Client: The target is a RING-type domain-containing protein from Percomorphaceae.

Target sequence: MSSNKMQTCKCKEKCYDPNDTTLTFVEGEDDMDYYKSLRARMSCGHSVTPMSLTSWCHHLLDQGESRFVCGQPDCNAEWSHEEVCKMALLTPAEIKYFEKKMLSSTVMNYLETISKLLNLNVQK

Starting minibinder sequence: NKEKKKRKKELKKHEKKLFKISKMSKSDAIEELEELLEEAKKAKGVEKQAYKLTVLGGIEIAGNKEEREKAKEMVKNDYDEESLEELLELYKNN

Co-folded model of the target and the binder:
């Protein structure tokens, strides 16, 4: 009888636990991608892997966004911080980075508006 | 010139306030936001509008989902001082 202990993976790439009952995994893919990367559904219904969501959120932050929105063409859903942390399997370091970037973006957006107010007064 | 230098100093003050609020407890953040609102009431012109925006920014940083959404909408639309006071009261009571 083989061991009931699953072989642990210490790879750097994040992946979902297939036994995690809090996730809604994608069934019936049109090919055999189940063996490559397990995907789970976000609150908007679209599926992600931890790595694809992490990469997408980094992209949004690099553009100066302060909100995480789904990238699918017909979807305008905004994901909460908690959902992104869970579904991207963010490490504590990644969470701190995301929080810092989101704060910085929010502050800069308000400062840009204030700066325009002050400059308009000077333009006379 | 002297006026431009004064406004850059003012902008830096608002930046410091926003980052400071992000690190405060709720009770300390309430005190800071109330002080900023009082400064807005005393101020005139663009200084008044700058203080009002800093209160909104502070609430967007420190508030819950509802309060953040209200602050975002107020920035997009015209808002008056009474609406800002109501939002701060909502923040204080939550």
């Amino acid at each position: 009888m083989s061991s009931n202990k699953m072989q642990t993976c210490k790879c750097k790439e994040k992946c979902y636990d297939p036994n995690d009952t809090t996730l809604t995994f994608v069934e019936g893919e049109d090919d055999m991608d189940y063996y490559k990367s397990l995907r789970a559904r976000m609150s908007c219904g679209h599926s992600v892997t931890p790595m694809s969501l992490t990469s997408w959120c980094h992209h949004l932050l690099d553009q100066g966004e302060s909100r995480f929105v789904c990238g699918q063409p017909d979807c305008n859903a905004e994901w909460s911080h908690e959902e992104v942390c869970k579904m991207a399997l963010l490490t504590p370091a990644e969470i701190k980075y995301f929080e810092k970037k989101m704060l910085s973006s929010t502050v800069m957006n308000y400062l840009e508006t204030i700066s325009k107010l002050l400059n308009l007064n000077v333009q006379k | 010139n002297k006026e431009k230098k004064k406004r850059k100093k003012e902008l830096k003050k608002h930046e410091k306030k926003l980052f400071k609020i992000s690190k405060m407890s709720k009770s300390d953040a309430i005190e800071e936001l109330e002080e900023l609102l009082e400064e807005a009431k005393k101020a005139k012109g663009v200084e008044k509008q700058a203080y009002k925006l800093t209160v909104l920014g502070g609430i967007e940083i420190a508030g819950n989902k509802e309060e953040r959404e209200k602050a975002k909408e107020m920035v997009k639309n015209d808002y008056d001082e009474e609406s800002l006071e109501e939002l701060l009261e909502l923040y204080k009571n939550n």

Consultant: All structures and outcomes here are predicted rather than measured, so real binding may differ.

Client: What do F19Q and S22N in the binder's first helix do?

Consultant: Predicted affinity decreases, so the starting design remains the template, the best design so far. The binder's Phe19 rests against the target's Leu103 and Val107, which Gln19 only grazes, while Asn22 meets target Leu103 as serine does. Taking an aromatic ring away from this nonpolar patch is the likelier cost, though the mutations are not separated.

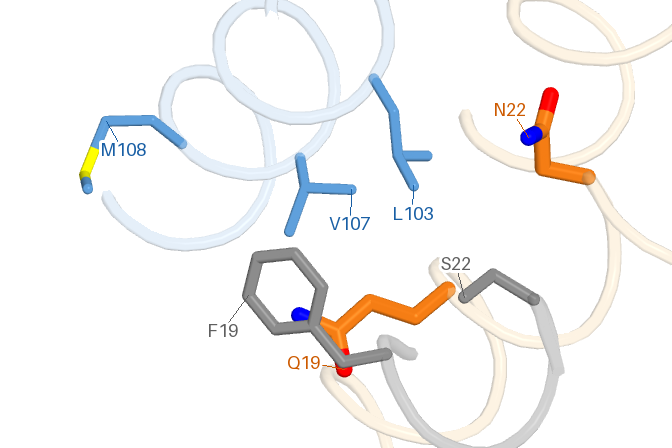
F19Q and S22N, with old side chains in gray, new ones in orange and target Leu103, Val107 and Met108 in blue. The close-ups each come from a single predicted structure, whose polar contacts are dashed; the text counts only contacts that most of the models share.

Client: How about R7L in helix 1 with G57A in helix 3?

Consultant: This variant ranks far worse. In the template, Arg7 lies against target Leu118 and Val122 and hydrogen-bonds to the Leu118 backbone, while Gly57 just brushes target Tyr110. The variant has no reliable placement on the target, so its contacts cannot show which mutation matters.

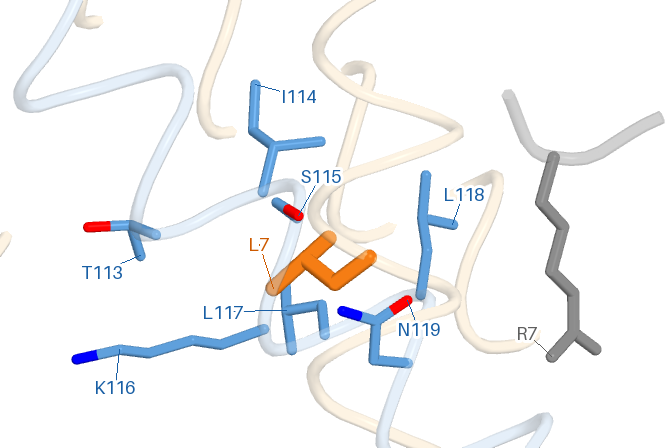
R7L overlaid on the template's pose, beside target residues Thr113 to Asn119.

Client: And L11Q in helix 1 with Q49E in helix 3?

Consultant: The pair is expected to reduce affinity. The binder's Leu11 nestles among target Leu111, Ile114 and Ser115. Gln11 hydrogen-bonds to Ser115 but gives up the hydrophobic neighbours, apparently a poor trade. Binder position 49 hardly reaches target Leu117 with either side chain.

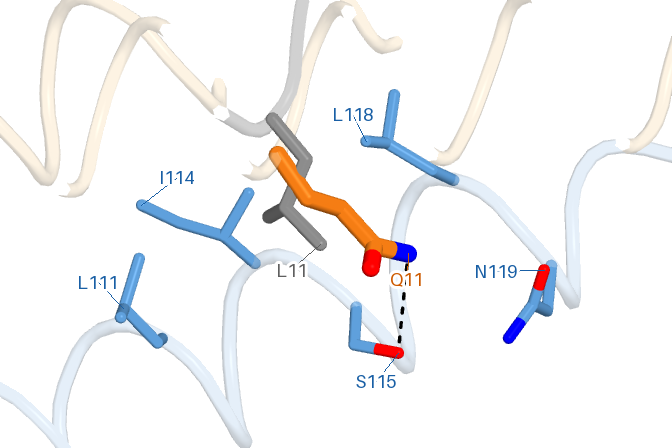
L11Q near target Leu111, Ile114 and Ser115.

Client: What happens with G57L and E60Q, both in helix 3?

Consultant: Predicted affinity decreases sharply. The template's Glu60 lies against target Thr106 and Tyr110 and hydrogen-bonds to the tyrosine, but no dependable binding arrangement emerges for the variant. Leucine may crowd that ring where glycine leaves room, or glutamine may be a poorer hydrogen-bond partner.

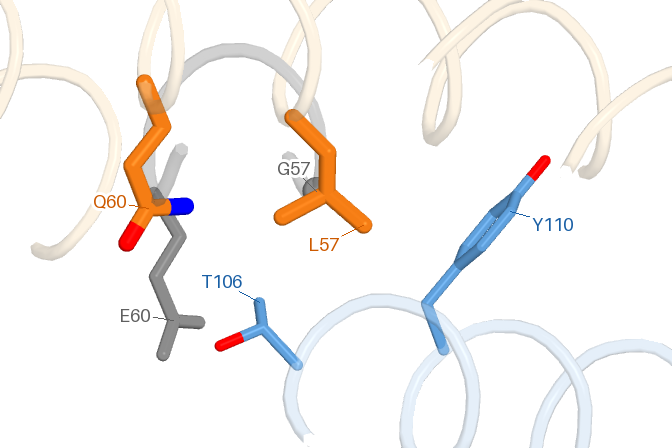
G57L and E60Q with target Thr106 and Tyr110.

Client: What about L53V and L56I in the same helix?

Consultant: The variant ranks about the same, and the template is kept. Val53 retains leucine's contacts with target Thr113 and Ile114 and adds Tyr110, while Ile56 stays against Tyr110. The binder's Glu10 also picks up target Leu118. These positions seem to accept other aliphatic shapes without benefiting.

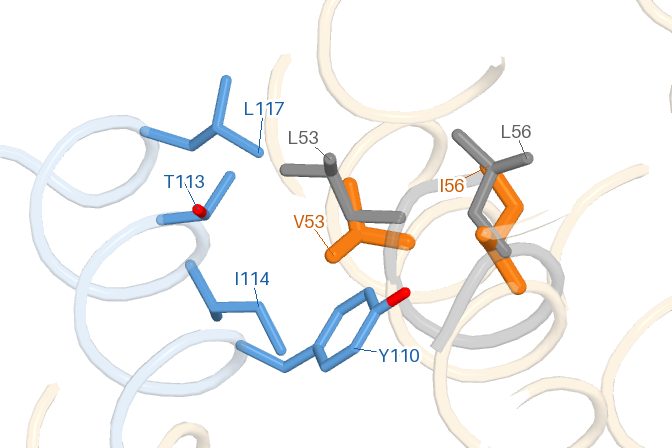
L53V and L56I alongside target Tyr110, Thr113, Ile114 and Leu117.

Client: How does R7V fare with G57I?

Consultant: It underperforms by a wide margin in silico. The binder sits differently, with Val7 on target Leu111, away from arginine's partners Leu118 and Val122, and Ile57 against target Thr106, Val107 and Tyr110. Bulk in place of glycine may force this rearrangement, so new contacts need not mean a better fit.

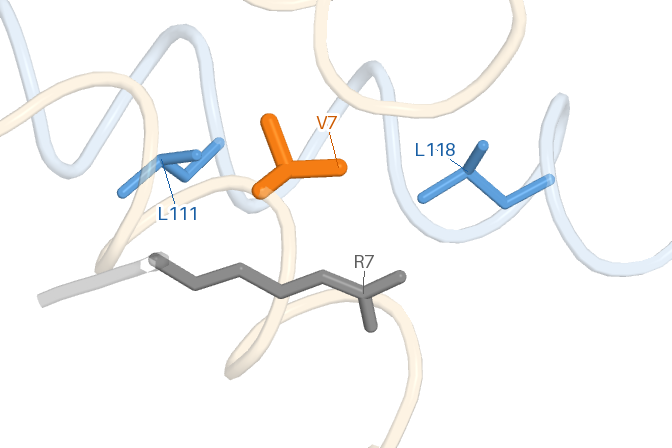
R7V with target Leu111 and Leu118, the template superimposed on the variant's pose.

Client: What comes of A50I and L53D in helix 3?

Consultant: Predicted affinity is essentially unchanged, and neither mutation is carried forward. Ile50 engages target Ile114, Leu117 and Leu118, where alanine only skims the surface. Asp53 keeps target Ile114 but loses Thr113. Elsewhere, binder Lys4 gains target Leu120, binder Glu10 and Leu11 gain target Leu118, and binder His14 loses target Ile114. Better hydrophobic filling at 50 may offset a charge at 53, or both may matter little.

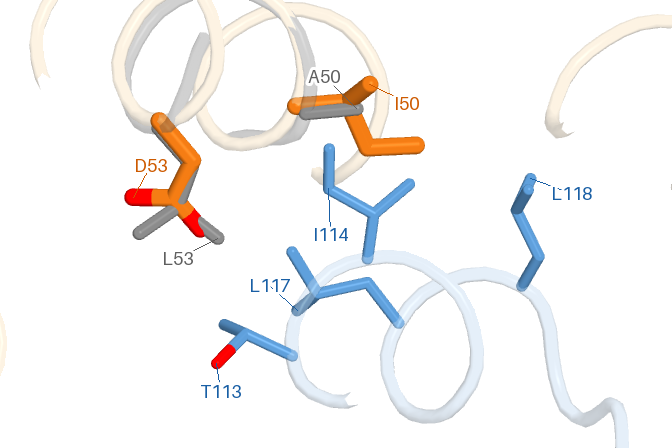
A50I and L53D facing target Thr113, Ile114, Leu117 and Leu118.

Client: And R7I together with L56Y?

Consultant: That is expected to reduce affinity greatly. The template uses Arg7 against target Leu118 and Leu56 against target Tyr110, and the variant cannot be placed with confidence. Isoleucine lacks arginine's reach and side-chain hydrogen bonding, and tyrosine may be too large at 56, so either could contribute.

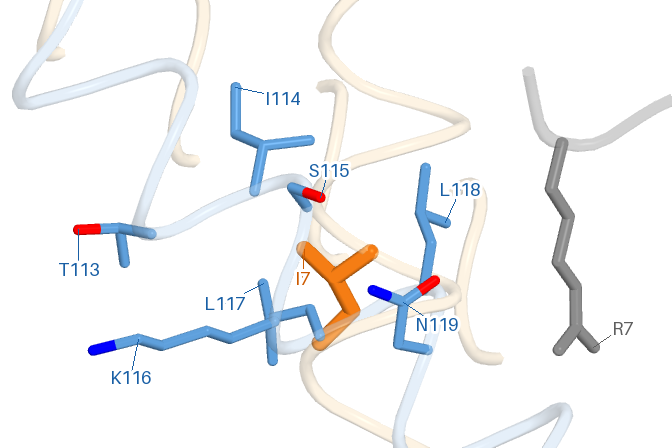
R7I mapped onto the template's pose, along target residues Thr113 to Asn119.

Client: What do L18A and F19D in helix 1 give?

Consultant: A variant that ranks far worse. The template's Leu18 and Phe19 together cover target Val107, with Phe19 also on Leu103. The new complex is too uncertain to read, but shrinking one side chain and charging the other plausibly strips the cover from this hydrophobic patch.

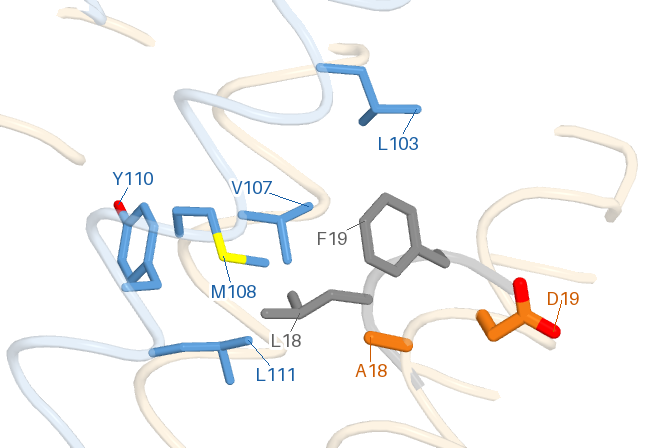
L18A and F19D overlaid on the template's pose, near target Leu103, Val107 and Leu111.

Client: Suppose L18D is paired with K72N in helix 4?

Consultant: Predicted affinity decreases steeply, and the binder's position becomes uncertain. The template's Lys72 sits against target Arg67, so asparagine would remove a close pairing of positive charges. Any such relief may be outweighed by replacing Leu18 with a carboxylate beside the target's nonpolar Val107.

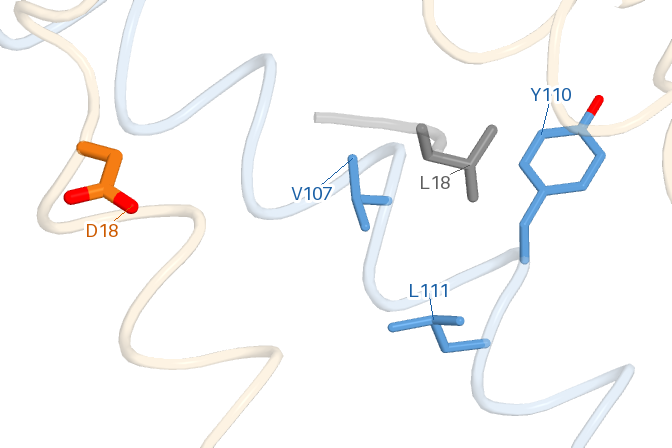
L18D set on the template's pose, with target Val107, Tyr110 and Leu111.

Client: How do R7F and the helix 4 mutation A71L compare with the template?

Consultant: They underperform heavily in silico, with no trustworthy pose to explain why. Phenylalanine cannot reproduce Arg7's hydrogen bond to the target's Leu118 backbone. The binder's Ala71 lies at the fringe of target Tyr110, where leucine might not fit.

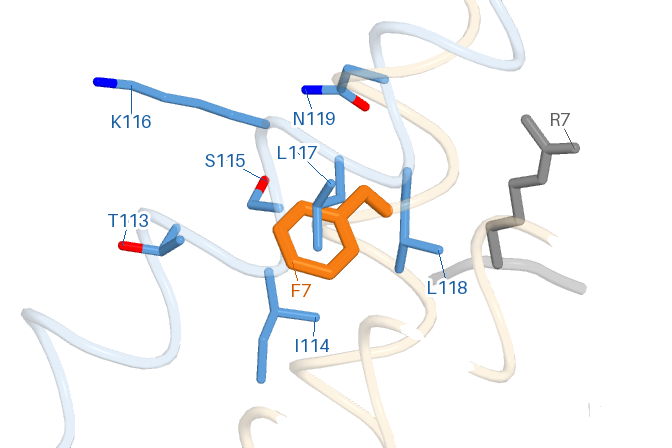
R7F superimposed on the template's pose, by target residues Thr113 to Asn119.

Client: What about R7K with A50N?

Consultant: This ranks far worse, and the new contacts are unresolved. Lysine keeps the charge but lacks arginine's guanidinium group, while Asn50 puts a polar amide where alanine borders target Ile114 and Leu117. Every replacement of Arg7 accompanies a large predicted loss, which suggests it matters, although each comes with a second mutation.

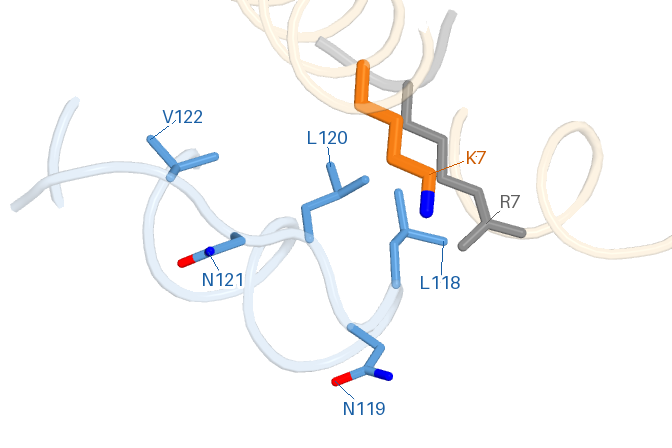
R7K beside target residues Leu118 to Val122.

Client: What is the effect of K65L and K72R, both in helix 4?

Consultant: Predicted affinity increases, and this variant becomes the template. Lys65 has no consistent partner, whereas Leu65 settles against target Glu78, Trp79 and Ser80. Arg72 remains near target Arg67, as lysine does, but adds a salt bridge to target Glu78. The binder's Arg68 also gains a hydrogen bond to the target's Ser66 backbone. Packing and charge pairing appear to extend the interface across these target loops, though neither mutation can take sole credit.

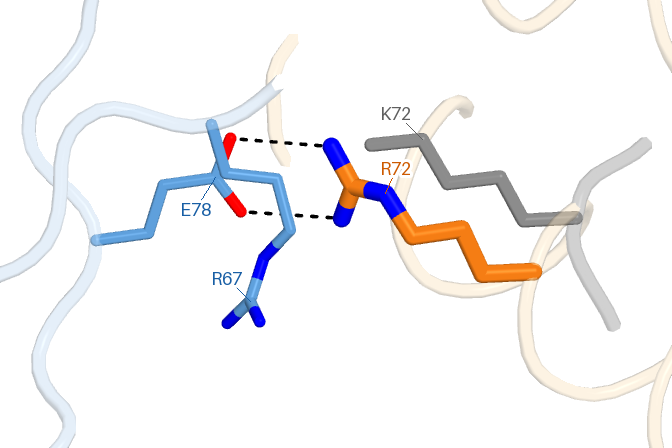
K72R with target Arg67 and Glu78.

Client: On that template, what do L11R and L65F do?

Consultant: They are expected to reduce affinity. Arg11 hydrogen-bonds to target Ser115 and reaches Leu120, but abandons Leu111 and Ile114. Phe65 keeps target Glu78 and Ser80 while losing Trp79. The binder's Arg68 also loses its hydrogen bond, and its Glu69 comes close to the like-charged target Glu78. Poorer hydrophobic fit at both sites is a plausible cause.

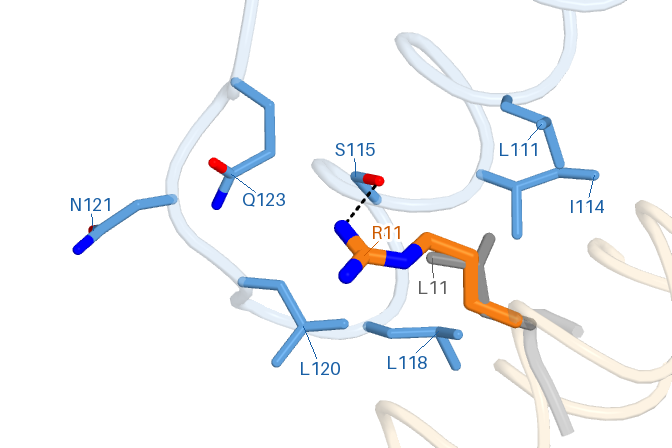
L11R among target Leu111, Ile114, Ser115 and Leu120.

Client: And L11I with S22I?

Consultant: The variant ranks worse. Ile11 holds target Ser115 but loses Leu111 and Ile114, suggesting that leucine's shape matters as well as its hydrophobicity. Ile22 touches target Leu103 as serine does, yet binder Phe19 and Ile61 lose that residue, perhaps crowded out. Binder Leu65 also loses target Glu78. New contacts from binder Leu18 to target Leu111 and binder Ile61 to target Val107 apparently fail to compensate.

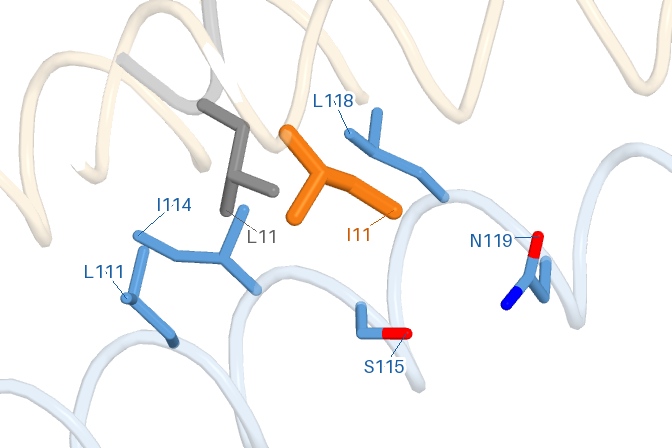
L11I next to target Leu111, Ile114 and Ser115.

Client: Where does E15Q in helix 1 land when combined with E60Y?

Consultant: It greatly underperforms the template in silico. Binder Glu15 normally leans on target Leu111, and binder Glu60 hydrogen-bonds to target Tyr110. A bulky ring at 60 could disrupt that pairing, but with no credible pose for the variant, this is conjecture.

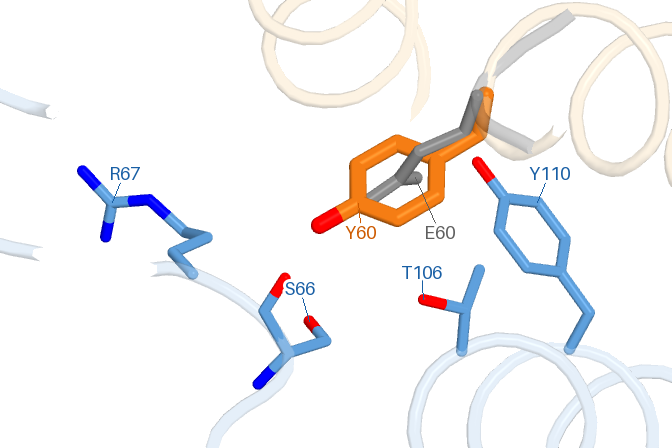
E60Y placed on the template's pose, with target Ser66, Arg67, Thr106 and Tyr110.

Client: What follows from G57M and A71V?

Consultant: A large decrease in predicted affinity, with no settled placement. The template's Gly57 and Ala71 are both small and only just reach target Tyr110. Enlarging them may take away room the ring needs. That reading fits every Gly57 replacement, even alanine, though none is made alone.

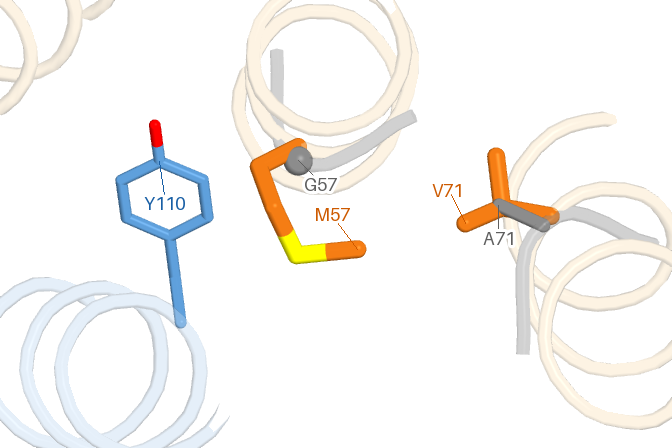
G57M and A71V around target Tyr110.

Client: How about L65D with S83T in helix 5?

Consultant: This is expected to reduce affinity. Asp65 merely grazes target Ser80, giving up leucine's packing against Glu78 and Trp79. Binder Arg68 loses its hydrogen bond, and binder Glu69 approaches target Glu78. Binder position 83 has no lasting contact either way, so the likelier cause is a short, acidic residue at 65 facing a loop that already carries negative charge.

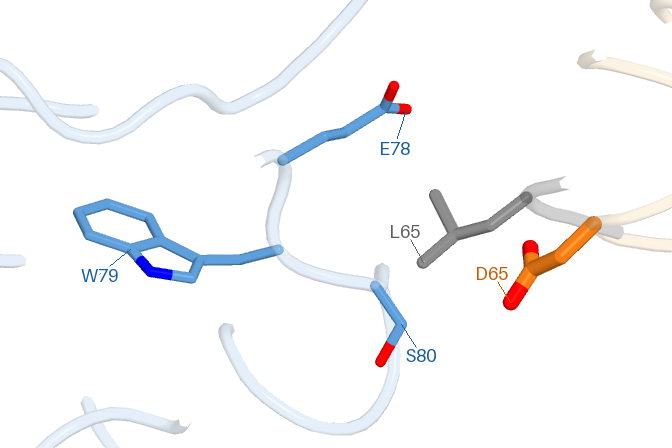
L65D facing target Glu78, Trp79 and Ser80.

Client: What do S22G in helix 1 and E69K in helix 4 do?

Consultant: The variant outperforms the template in silico and replaces it. Lys69 rests against target Glu78, whereas Glu69 has no steady contact, and the charge reversal probably suits that acidic neighbour, though no salt bridge is predicted for it. Gly22 largely withdraws from target Leu103, while binder Phe19 gains target Ser104 and binder Ile61 gains target Thr106. Glycine may let nearby side chains settle closer, but the two mutations' shares are unknown.

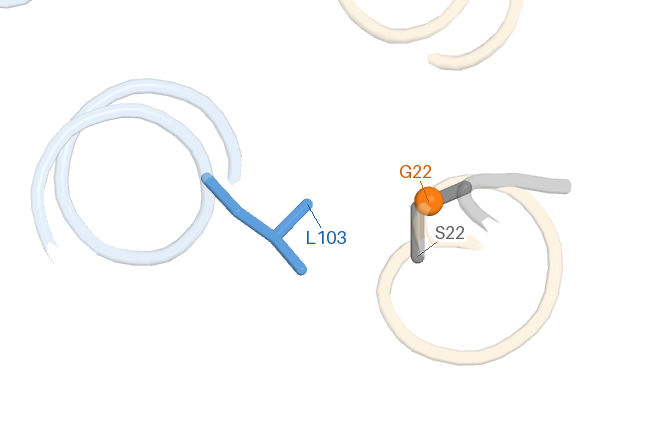
S22G beside target Leu103.

Client: Which design is best overall?

Consultant: The one carrying S22G, K65L, E69K and K72R. It ranks far better than the starting design, and its interface is predicted with confidence.

Its sequence is: NKEKKKRKKELKKHEKKLFKIGKMSKSDAIEELEELLEEAKKAKGVEKQAYKLTVLGGIEIAGNLEERKKAREMVKNDYDEESLEELLELYKNN

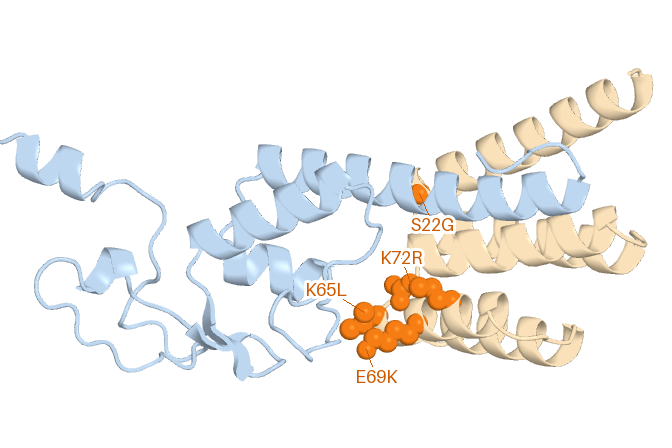
The whole final complex, with the target in pale blue, the binder in pale orange and side chains that differ from the start as orange spheres.

Client: So what does this target want from a binder?

Consultant: The predictions favor hydrophobic cover along the target's helical stretch from Leu103 to Leu118. The binder's Leu18 and Phe19 supply it around target Val107, and its Leu11 around target Leu111 and Ile114. They also favor keeping binder Arg7 by target Leu118, although its backbone hydrogen bond is absent from the final design, so its long side chain may be what counts. Around target Tyr110, the preferred binder has a hydrogen-bonding Glu60, an aliphatic residue at 56, and the small Gly57 and Ala71.

At the target's loops, the predictions favor binder Leu65 against target Trp79, with positive side chains at binder positions 69 and 72 near target Glu78. Binder position 53 appears tolerant, and glycine is accommodated at 22. Since the mutations all come in pairs, these preferences are inferences. On the binder, the predictions argue against replacing Arg7 or Glu60, adding bulk at 57 or 71, putting polar or charged residues at 11, 18, 19 or 65, and assuming that another hydrophobic side chain can stand in for leucine at 11 or 65.